The target, a nitroreductase family deazaflavin-dependent oxidoreductase from an Actinomycetes bacterium (the chain shown may be one domain of it): MAKADRGPAWRLTTKGRKSGERRHTMVTPVTIDETDYLVAPYGAVNWVLNLRASDRATLVRGRATSRVKAVEVHGEEAGRALARYYHENEKYVAEFFDLAQHPTIIDFTRVVERYPVFRVEHPM
The starting binder, a nanobody: QVQLVETGGGLVQPGGSLRLSCTASGFTFSLYFMTWYRQAPGKQRELVAVISNDGGSTNYTDSVRGRFTISRDNTKNMVYLQMNSLKPEDTAVYYCNVAFSDSWGQGTQVTVSS

Structure prediction before any mutation:
Amino acid sequence: MAKADRGPAWRLTTKGRKSGERRHTMVTPVTIDETDYLVAPYGAVNWVLNLRASDRATLVRGRATSRVKAVEVHGEEAGRALARYYHENEKYVAEFFDLAQHPTIIDFTRVVERYPVFRVEHPM
Amino acid sequence: QVQLVETGGGLVQPGGSLRLSCTASGFTFSLYFMTWYRQAPGKQRELVAVISNDGGSTNYTDSVRGRFTISRDNTKNMVYLQMNSLKPEDTAVYYCNVAFSDSWGQGTQVTVSS
């Protein structure tokens, strides 16, 4: 995984909703107030659908492995996470967001249903 | 080291078609979303298309939707861009890339001119 880790990228493992098999993909979480969020800038791709069917997942970054719950969030919480994600990754993703050139938090909250957001919760 | 090699560009008339290929190495290809970008002279590099790591989901910028098709072959570590109904506005150097990598290949020139 060392070469596959692109800065803040993590390996997400979900349970395949059709196969039941473990499915792996790379994601780039964002952090707000020590809470991590998974953002799907390309919409409801397979890892999103898998998490909707089973909210348990594993996140691996370097040597750190976390077994987590990923809870889909909406409204203002999702909008804040989406805004942070957009601004941190703008040069790679901006063309796929249906947003104005200088989007506001209201703009992000308006579009969150197209860009699923999950809050990462650690078991405790 | 990420390495990306783009091929398949060329000169084509408006309305024509080209198929671009990208060979990828230096990372676990099947774990990553792959993208095509393009850069016209004097402009910023722009995102064109994305394909999920398993090939099950795709998306496109509005200017190419319905005309371009991204695909991949995880057994060959290749990603493709089928470009149909080409327009002069599609003239650019085309690059594939992995996720948010800043490692770029040389790209492949596409020129659409009558």

Residues are numbered sequentially along each chain as shown, not by an antibody scheme. No laboratory binding result enters this text: every structure and every effect on binding described here is computed.

Which part of the target does the nanobody face? Three kinds of surface meet there. Strands supply Arg11, His24, Met26 and Thr28; loops supply Arg6, Ala9, Tyr42 and Val45; helices supply Asn46, Tyr85, Asn89, Lys91, Tyr92, Val93, Glu95 and Phe96. In the starting model, the binder's CDR1 covers the strands with Leu31 and Tyr32, while Phe33 packs on Tyr42 and Val45. In CDR2, Val50 packs on Tyr42 and Phe96, Asn53 hydrogen-bonds to Thr25 and to the backbone of His24, and Asp54 hydrogen-bonds to Asn46. In CDR3, Phe100 sits among Thr28, Tyr85, Asn89, Tyr92 and Val93, and Asp102 forms a salt bridge with Lys91. Each step below modifies the best design so far, and only a change predicted to improve binding is carried forward.

What happens when the middle of CDR1 takes a positive charge, through the substitution L31R? It underperforms in silico by a wide margin, so Leu31 stays. Leu31 packs on the target's His24 and Met26 and shares a backbone hydrogen bond with Met26. With Arg31, the model finds no placement it can trust. A likely reason is that a charged side chain is a poor partner for the greasy Met26.

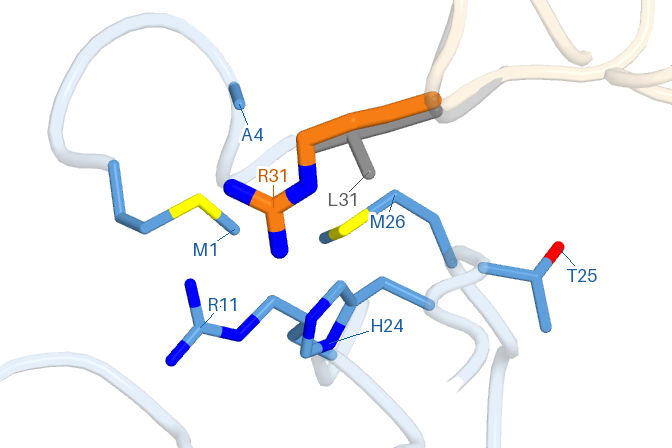
L31R in close-up, laid onto the earlier design's pose, with the old side chain gray, the new one orange and the target's Met1, Ala4, Arg11, His24, Thr25 and Met26 blue. Dashes in these pictures mark polar contacts in a single prediction; the description keeps to bonds found in a majority of the models.

CDR2 is next, with V50Q/D54T. Can it accept both substitutions? The pair is predicted to impair binding severely, and is dropped. Val50 packs on the target's Tyr42 and Phe96, and Asp54 hydrogen-bonds to Asn46; the new pair gives no dependable pose. Polar Gln50 probably suits two aromatic neighbors less well than Val50 does, but the step cannot say which substitution does the harm.

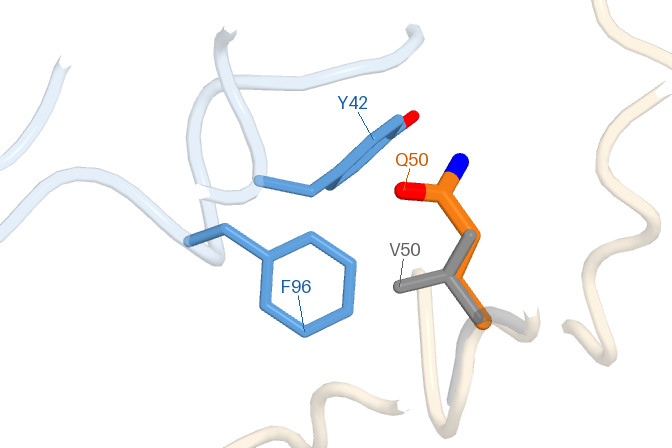
V50Q in close-up, laid onto the earlier design's pose, with the target's Tyr42 and Phe96.

How does CDR1 respond to losing two aromatic rings at once, in Y32T/F33Q? It underperforms by a large margin in silico, and both rings are retained. Tyr32 packs on the target's Met26, and Phe33 on Tyr42 and Val45. Neither replacement can be placed with confidence. The loss of aromatic, largely nonpolar surface may be to blame, though the two effects are not separated.

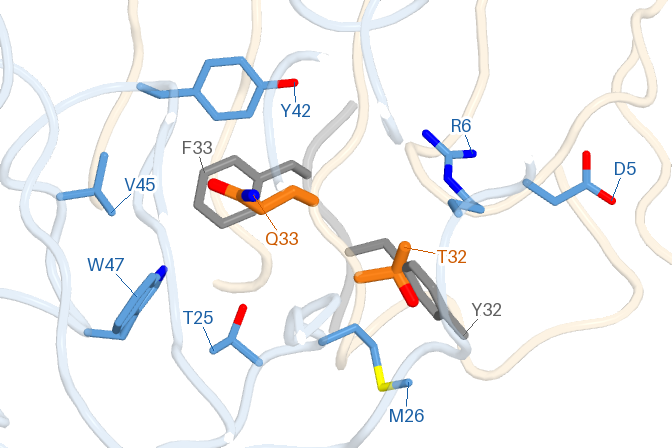
Y32T and F33Q in close-up, with the target's Asp5, Arg6, Thr25, Met26, Tyr42, Val45 and Trp47.

Does a triple substitution in CDR1, S30D/L31F/Y32N, do any better or worse than the start? It outperforms the start in silico and becomes the best design so far. Phe31 keeps Leu31's contacts with the target's His24 and Met26, backbone hydrogen bond included, and adds packing on Arg11. Asn32 still packs on Met26 and gains a hydrogen bond to Arg6, while Asp30 only grazes His24. In CDR3, Val98 now packs on Arg6 and the backbone of Ala99 hydrogen-bonds to it, although Phe100 loses its backbone hydrogen bond to Tyr92. The larger aromatic side chain at 31 may help by covering more of the target, but the three substitutions share the credit.

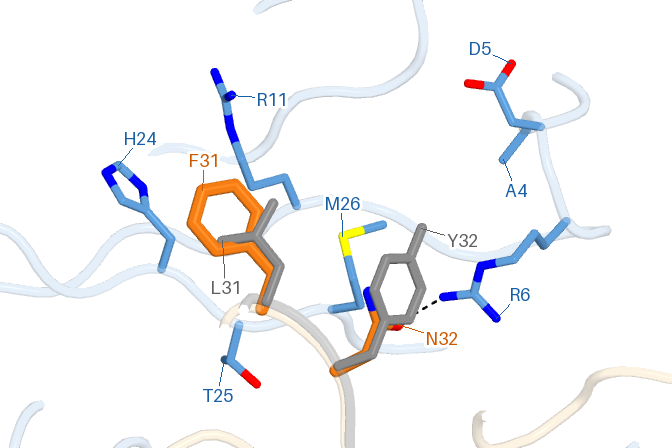
L31F and Y32N in close-up, with the target's Ala4, Asp5, Arg6, Arg11, His24, Thr25 and Met26.

If one negative charge is removed from CDR2 and another added to CDR3, as in D54N/S101D, what follows? Binding is predicted to suffer badly, and neither substitution is kept. Asp54 hydrogen-bonds to the target's Asn46, whereas Ser101 has only a slight contact with Tyr92. After the change the complex has no reliable pose. Asparagine can also form hydrogen bonds, so the old contacts do not explain so large a drop.

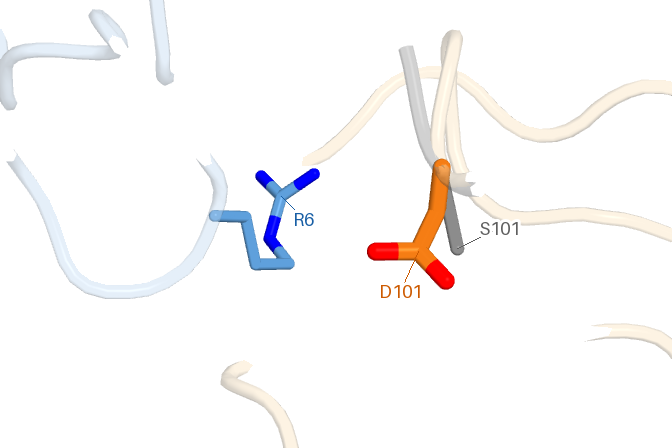
S101D in close-up, laid onto the earlier design's pose, with the target's Arg6.

F31G/V50P/F100Y touches all three CDRs at once. Does the interface hold? In silico it underperforms by far, and the best design so far is unchanged. Phe31 packs on the target's Arg11, His24 and Met26, Val50 on Tyr42 and Phe96, and Phe100 on Tyr85, Asn89, Tyr92 and Val93. None of the three replacements settles into a trustworthy position. Glycine has no side chain to stand in for Phe31, which may contribute, but nothing here isolates one substitution from the others.

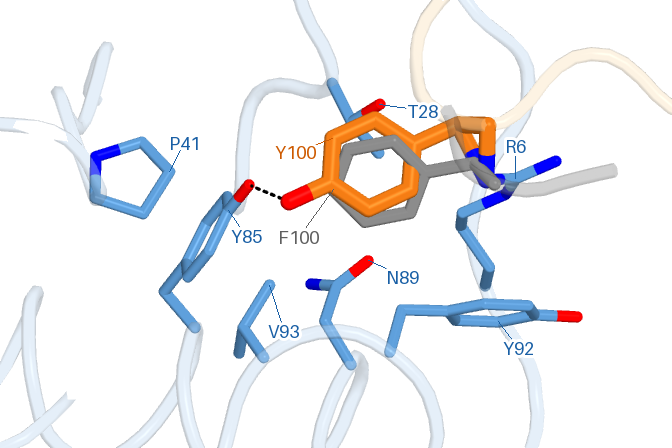
F100Y in close-up, with the target's Arg6, Thr28, Pro41, Tyr85, Asn89, Tyr92 and Val93.

What of a much gentler change, V50I, made alone in CDR2? It too is predicted to impair binding strongly, so Val50 remains. Val50 packs on the target's Tyr42 and Phe96, and the model cannot confidently position the version with Ile50. Both side chains are nonpolar and differ little in size, so the contacts offer no clear explanation.

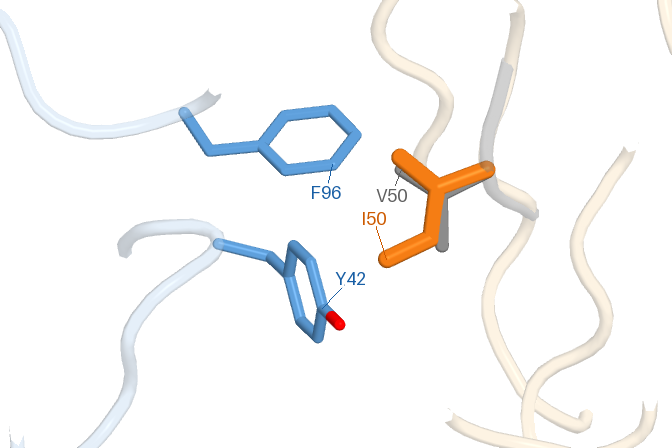
V50I in close-up, laid onto the earlier design's pose, with the target's Tyr42 and Phe96.

Could aliphatic side chains serve in CDR1 and CDR3, as N32L/F100I proposes? The pair falls far short of the best design so far in silico and is set aside. Asn32 hydrogen-bonds to the target's Arg6 and packs on Met26; Phe100 packs on Tyr85, Asn89, Tyr92 and Val93. With both replaced, no convincing pose emerges. Leucine's side chain cannot make the hydrogen bond and isoleucine has no aromatic ring; either loss could matter.

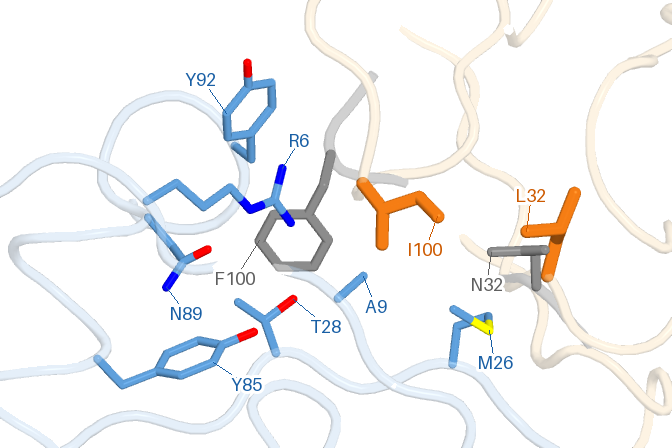
N32L and F100I in close-up, with the target's Arg6, Ala9, Met26, Thr28, Tyr85, Asn89 and Tyr92.

Position 32 is tested again, this time with a large aromatic side chain and a partner in CDR3: N32W/A99V. Which way does it go? It outperforms in silico and is carried forward as the new best design so far. Asn32's hydrogen bond to the target's Arg6 disappears, but Trp32 packs on Met1, Ala2, Ala9 and Met26. Val99 lightly touches Tyr42, while the backbone hydrogen bond from position 99 to Arg6 and the packing of Val98 on Arg6 are both lost. The broad, mostly nonpolar tryptophan plausibly repays those losses, though Val99 arrives with it and may contribute.

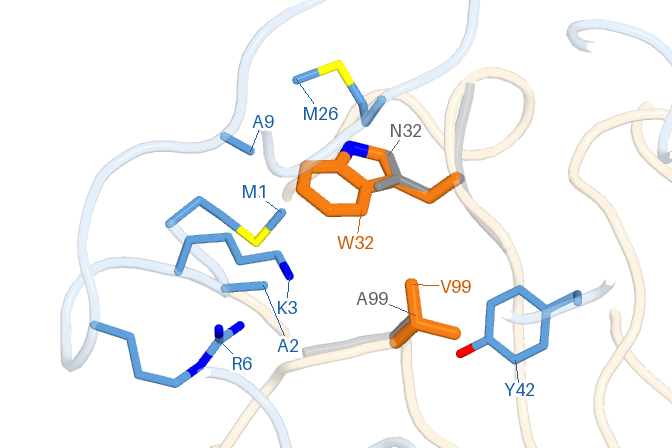
N32W and A99V in close-up, with the target's Met1, Ala2, Lys3, Arg6, Ala9, Met26 and Tyr42.

Phe31 lies against the target's Arg11, so would a negative charge there, F31E, be an advantage? On its own, this substitution is predicted to impair binding greatly, and Phe31 stays. Phe31 also packs on His24 and Met26 and shares a backbone hydrogen bond with Met26. With Glu31, the model reaches no reliable arrangement. Opposite charge near Arg11 apparently does not make up for the lost aromatic surface.

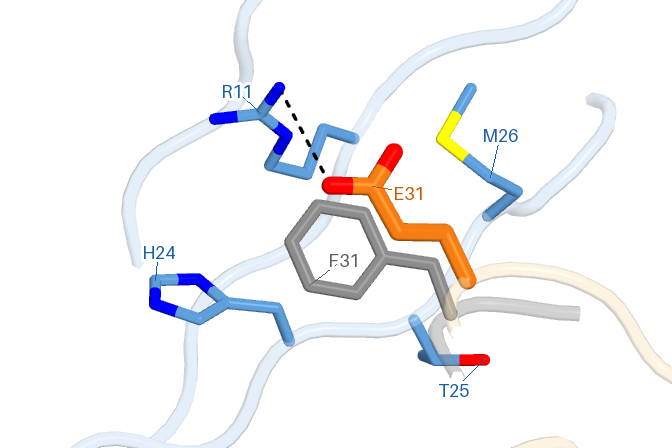
F31E in close-up, with the target's Arg11, His24, Thr25 and Met26.

What does F33Q do when it is joined by G56R in CDR2? The combination underperforms in silico by a wide margin and is rejected. Phe33 packs on the target's Tyr42 and Val45, and Gly56 makes slight contact with Asn46. In the new model the binder adopts a different pose: Gln33 lies against Ile106, and Arg56 has no lasting contact. Exchanging an aromatic side chain for a polar one may loosen the original hold, but G56R cannot be ruled out as the cause.

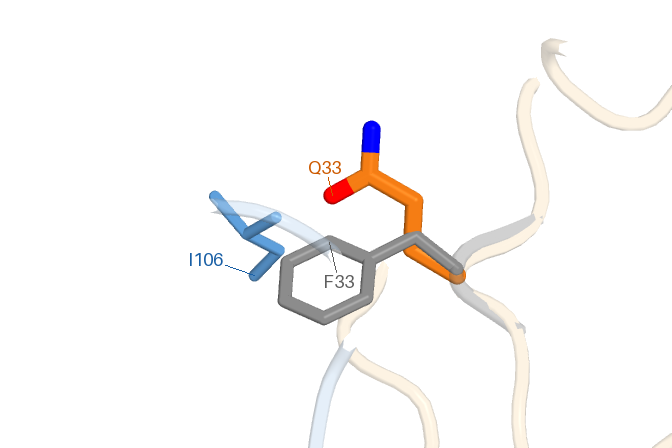
F33Q in close-up, the old binder laid onto the new pose, with the target's Ile106.

Val99 just brushes the target's Tyr42; does the larger, aromatic side chain of V99Y use that space better? It underperforms in silico, plainly though not drastically, and Val99 is kept. Tyr99 does pack on Tyr42 and adds a hydrogen bond to Tyr85. Meanwhile, Asp102 no longer packs on Tyr92. The bulkier side chain may disturb its neighbors, a cost the new contacts do not cover.

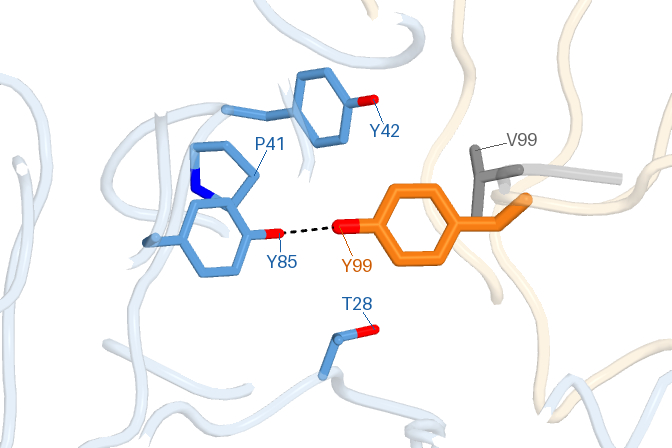
V99Y in close-up, with the target's Thr28, Pro41, Tyr42 and Tyr85.

How does F31D/D54E/F100G, which alters one residue in each CDR, compare? Its predicted binding is far poorer, and none of it is retained. Asp31 gains a salt bridge with the target's Arg11 and keeps both packing and a backbone hydrogen bond with Met26, but contact with His24 is gone. Glu54 only skims Arg23 and Asn46, where Asp54 packs on and hydrogen-bonds to Asn46. Gly100 makes only slight contact with Arg6 and Tyr92, where Phe100 packs on Asn89, Tyr92 and Val93. The pose shifts, and the backbone hydrogen bond from Leu47 to Glu95 is lost. One salt bridge seems unable to offset the lost aromatic packing, although the three effects remain entangled.

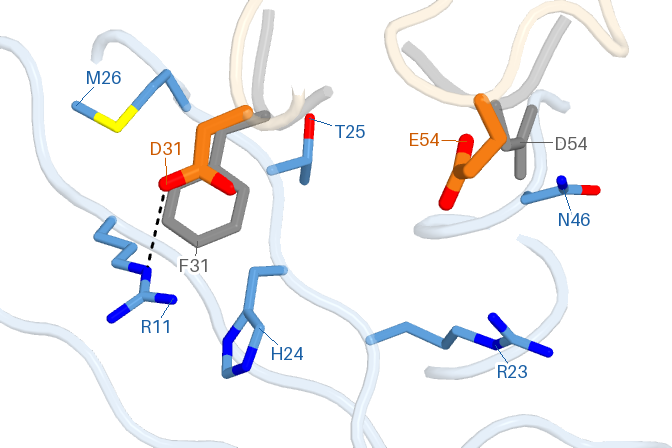
F31D and D54E in close-up, with the target's Arg11, Arg23, His24, Thr25, Met26 and Asn46.

Can a polar side chain near the edge of CDR2 earn something extra, through S57N? It performs about as well as the best design so far in silico, so Ser57 stays. Like Ser57, Asn57 packs on the target's Val45, and it adds hydrogen bonds to both the side chain and the backbone of Asn46. Those additions bring no predicted gain; perhaps they merely replace hydrogen bonds with water.

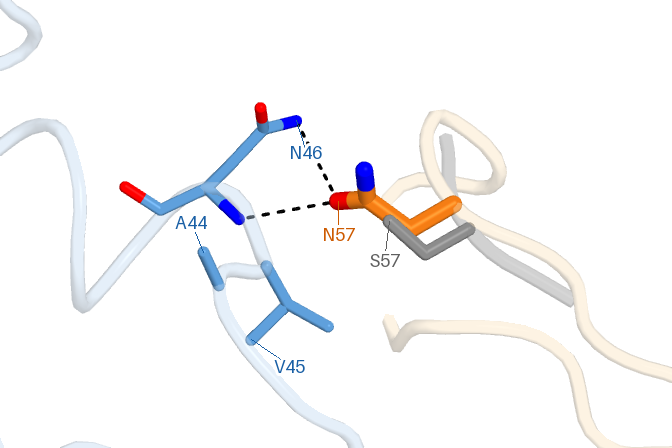
S57N in close-up, with the target's Ala44, Val45 and Asn46.

F31L returns position 31 to its original residue while S57R adds a positive charge in CDR2. What is the result? F31L/S57R is predicted to weaken binding markedly, and both substitutions are discarded. Phe31 packs on the target's Arg11, His24 and Met26, and Ser57 on Val45; the altered design yields no pose worth trusting. Leucine is smaller than phenylalanine and lacks its ring, which may count against it, but Arg57 could equally be responsible.

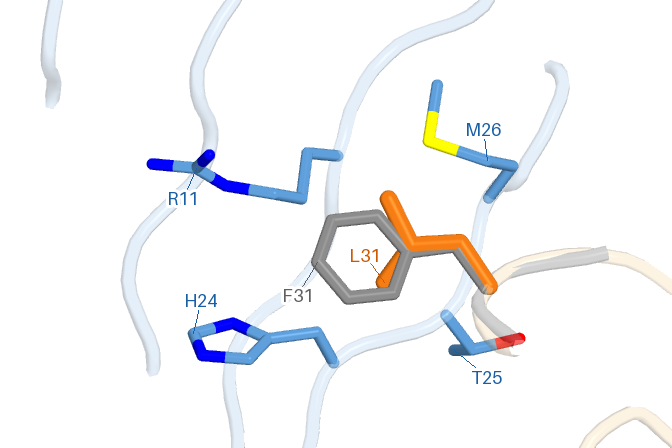
F31L in close-up, laid onto the earlier design's pose, with the target's Arg11, His24, Thr25 and Met26.

Does CDR2 tolerate two nonpolar replacements, V50P/S57L? In silico it lags far behind, and the design is left as it was. Val50 packs on the target's Tyr42 and Phe96, and Ser57 on Val45. Neither new residue can be located with confidence. Proline restricts the backbone, which may upset the loop, yet the step does not separate it from S57L.

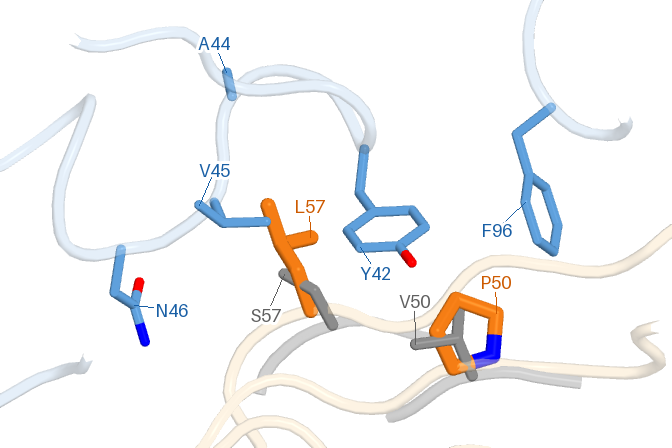
V50P and S57L in close-up, with the target's Tyr42, Ala44, Val45, Asn46 and Phe96.

V50I has already been tried alongside Asn32 and Ala99. What does the same substitution do now that Trp32 and Val99 are present? This time it outperforms in silico, and Ile50 joins the best design so far. It packs on the target's Tyr42 and Phe96, just as Val50 does, while Trp32 and Val98 now both pack on Arg6. A slightly larger nonpolar side chain suits aromatic neighbors, but that does not explain why the earlier attempt fails. The benefit seems to depend on the surrounding design.

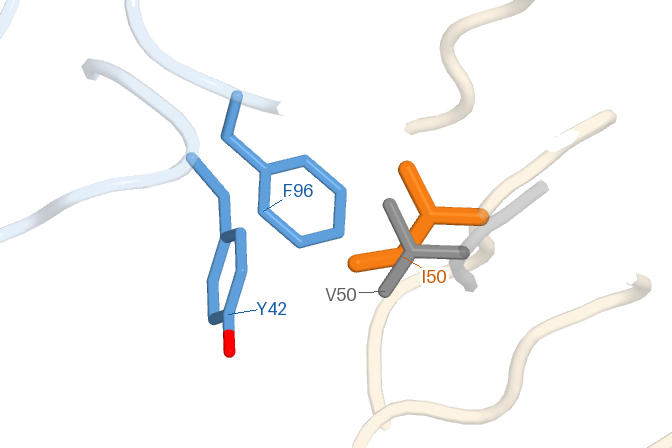
V50I in close-up, with the target's Tyr42 and Phe96.

And G26A/F31Y/F33G, three substitutions within CDR1? Predicted binding drops sharply, and all three are turned down. Gly26 only skims the target's Lys3, but Phe31 packs on Arg11, His24 and Met26, and Phe33 on Tyr42 and Val45. The altered loop has no dependable pose. Losing the whole side chain at 33 is a plausible cause, though the step does not isolate it.

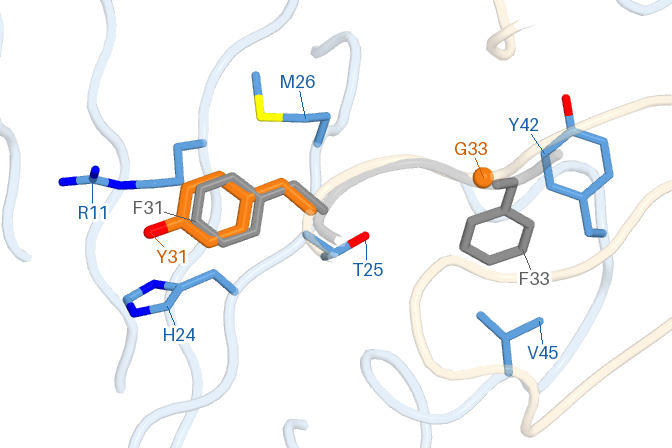
F31Y and F33G in close-up, with the target's Arg11, His24, Thr25, Met26, Tyr42 and Val45.

The best design overall is therefore the one that gains Ile50 on top of Trp32 and Val99. It differs from the start by S30D/L31F/Y32W/V50I/A99V, and is predicted to bind far better: QVQLVETGGGLVQPGGSLRLSCTASGFTFDFWFMTWYRQAPGKQRELVAIISNDGGSTNYTDSVRGRFTISRDNTKNMVYLQMNSLKPEDTAVYYCNVVFSDSWGQGTQVTVSS

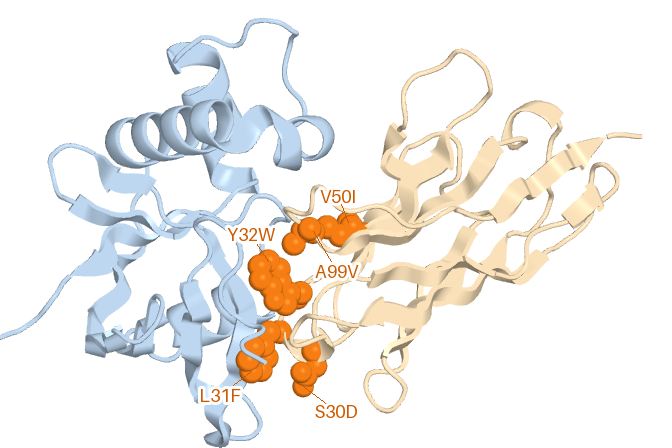
The whole final complex, with the target pale blue, the binder pale orange and the side chains that differ from the start shown as orange spheres.

What, then, does this target want from a binder? The predictions favor a broad, mostly nonpolar CDR1. Position 31 favors phenylalanine against Arg11, His24 and Met26; arginine and glutamate each fail there alone, so a charge is best avoided. Position 32 favors tryptophan over Arg6, Ala9 and Met26, although it arrives together with Val99. Phenylalanine at 33 faces Tyr42 and Val45, and every design that replaces it does much worse, always in company with other changes.

In CDR2, position 50 calls for a compact nonpolar side chain between Tyr42 and Phe96. Isoleucine helps only in the later background, while glutamine and proline appear only in failed combinations. Asn53 and Asp54 supply hydrogen bonds to the His24–Thr25 stretch and to Asn46; Asn53 is never varied, and changes to Asp54 fail only alongside others. Position 57 accepts serine or asparagine equally well.

In CDR3, phenylalanine at 100 fills the area around Thr28, Asn89, Tyr92 and Val93, and none of the combinations that replace it succeeds. Valine at 99 is favored over tyrosine. Asp102, never varied, pairs with Lys91 and is worth keeping. Above all, the predictions advise against giving up well-packed nonpolar surface for a new charge or hydrogen bond, since contacts gained that way do not reliably bring better predicted binding.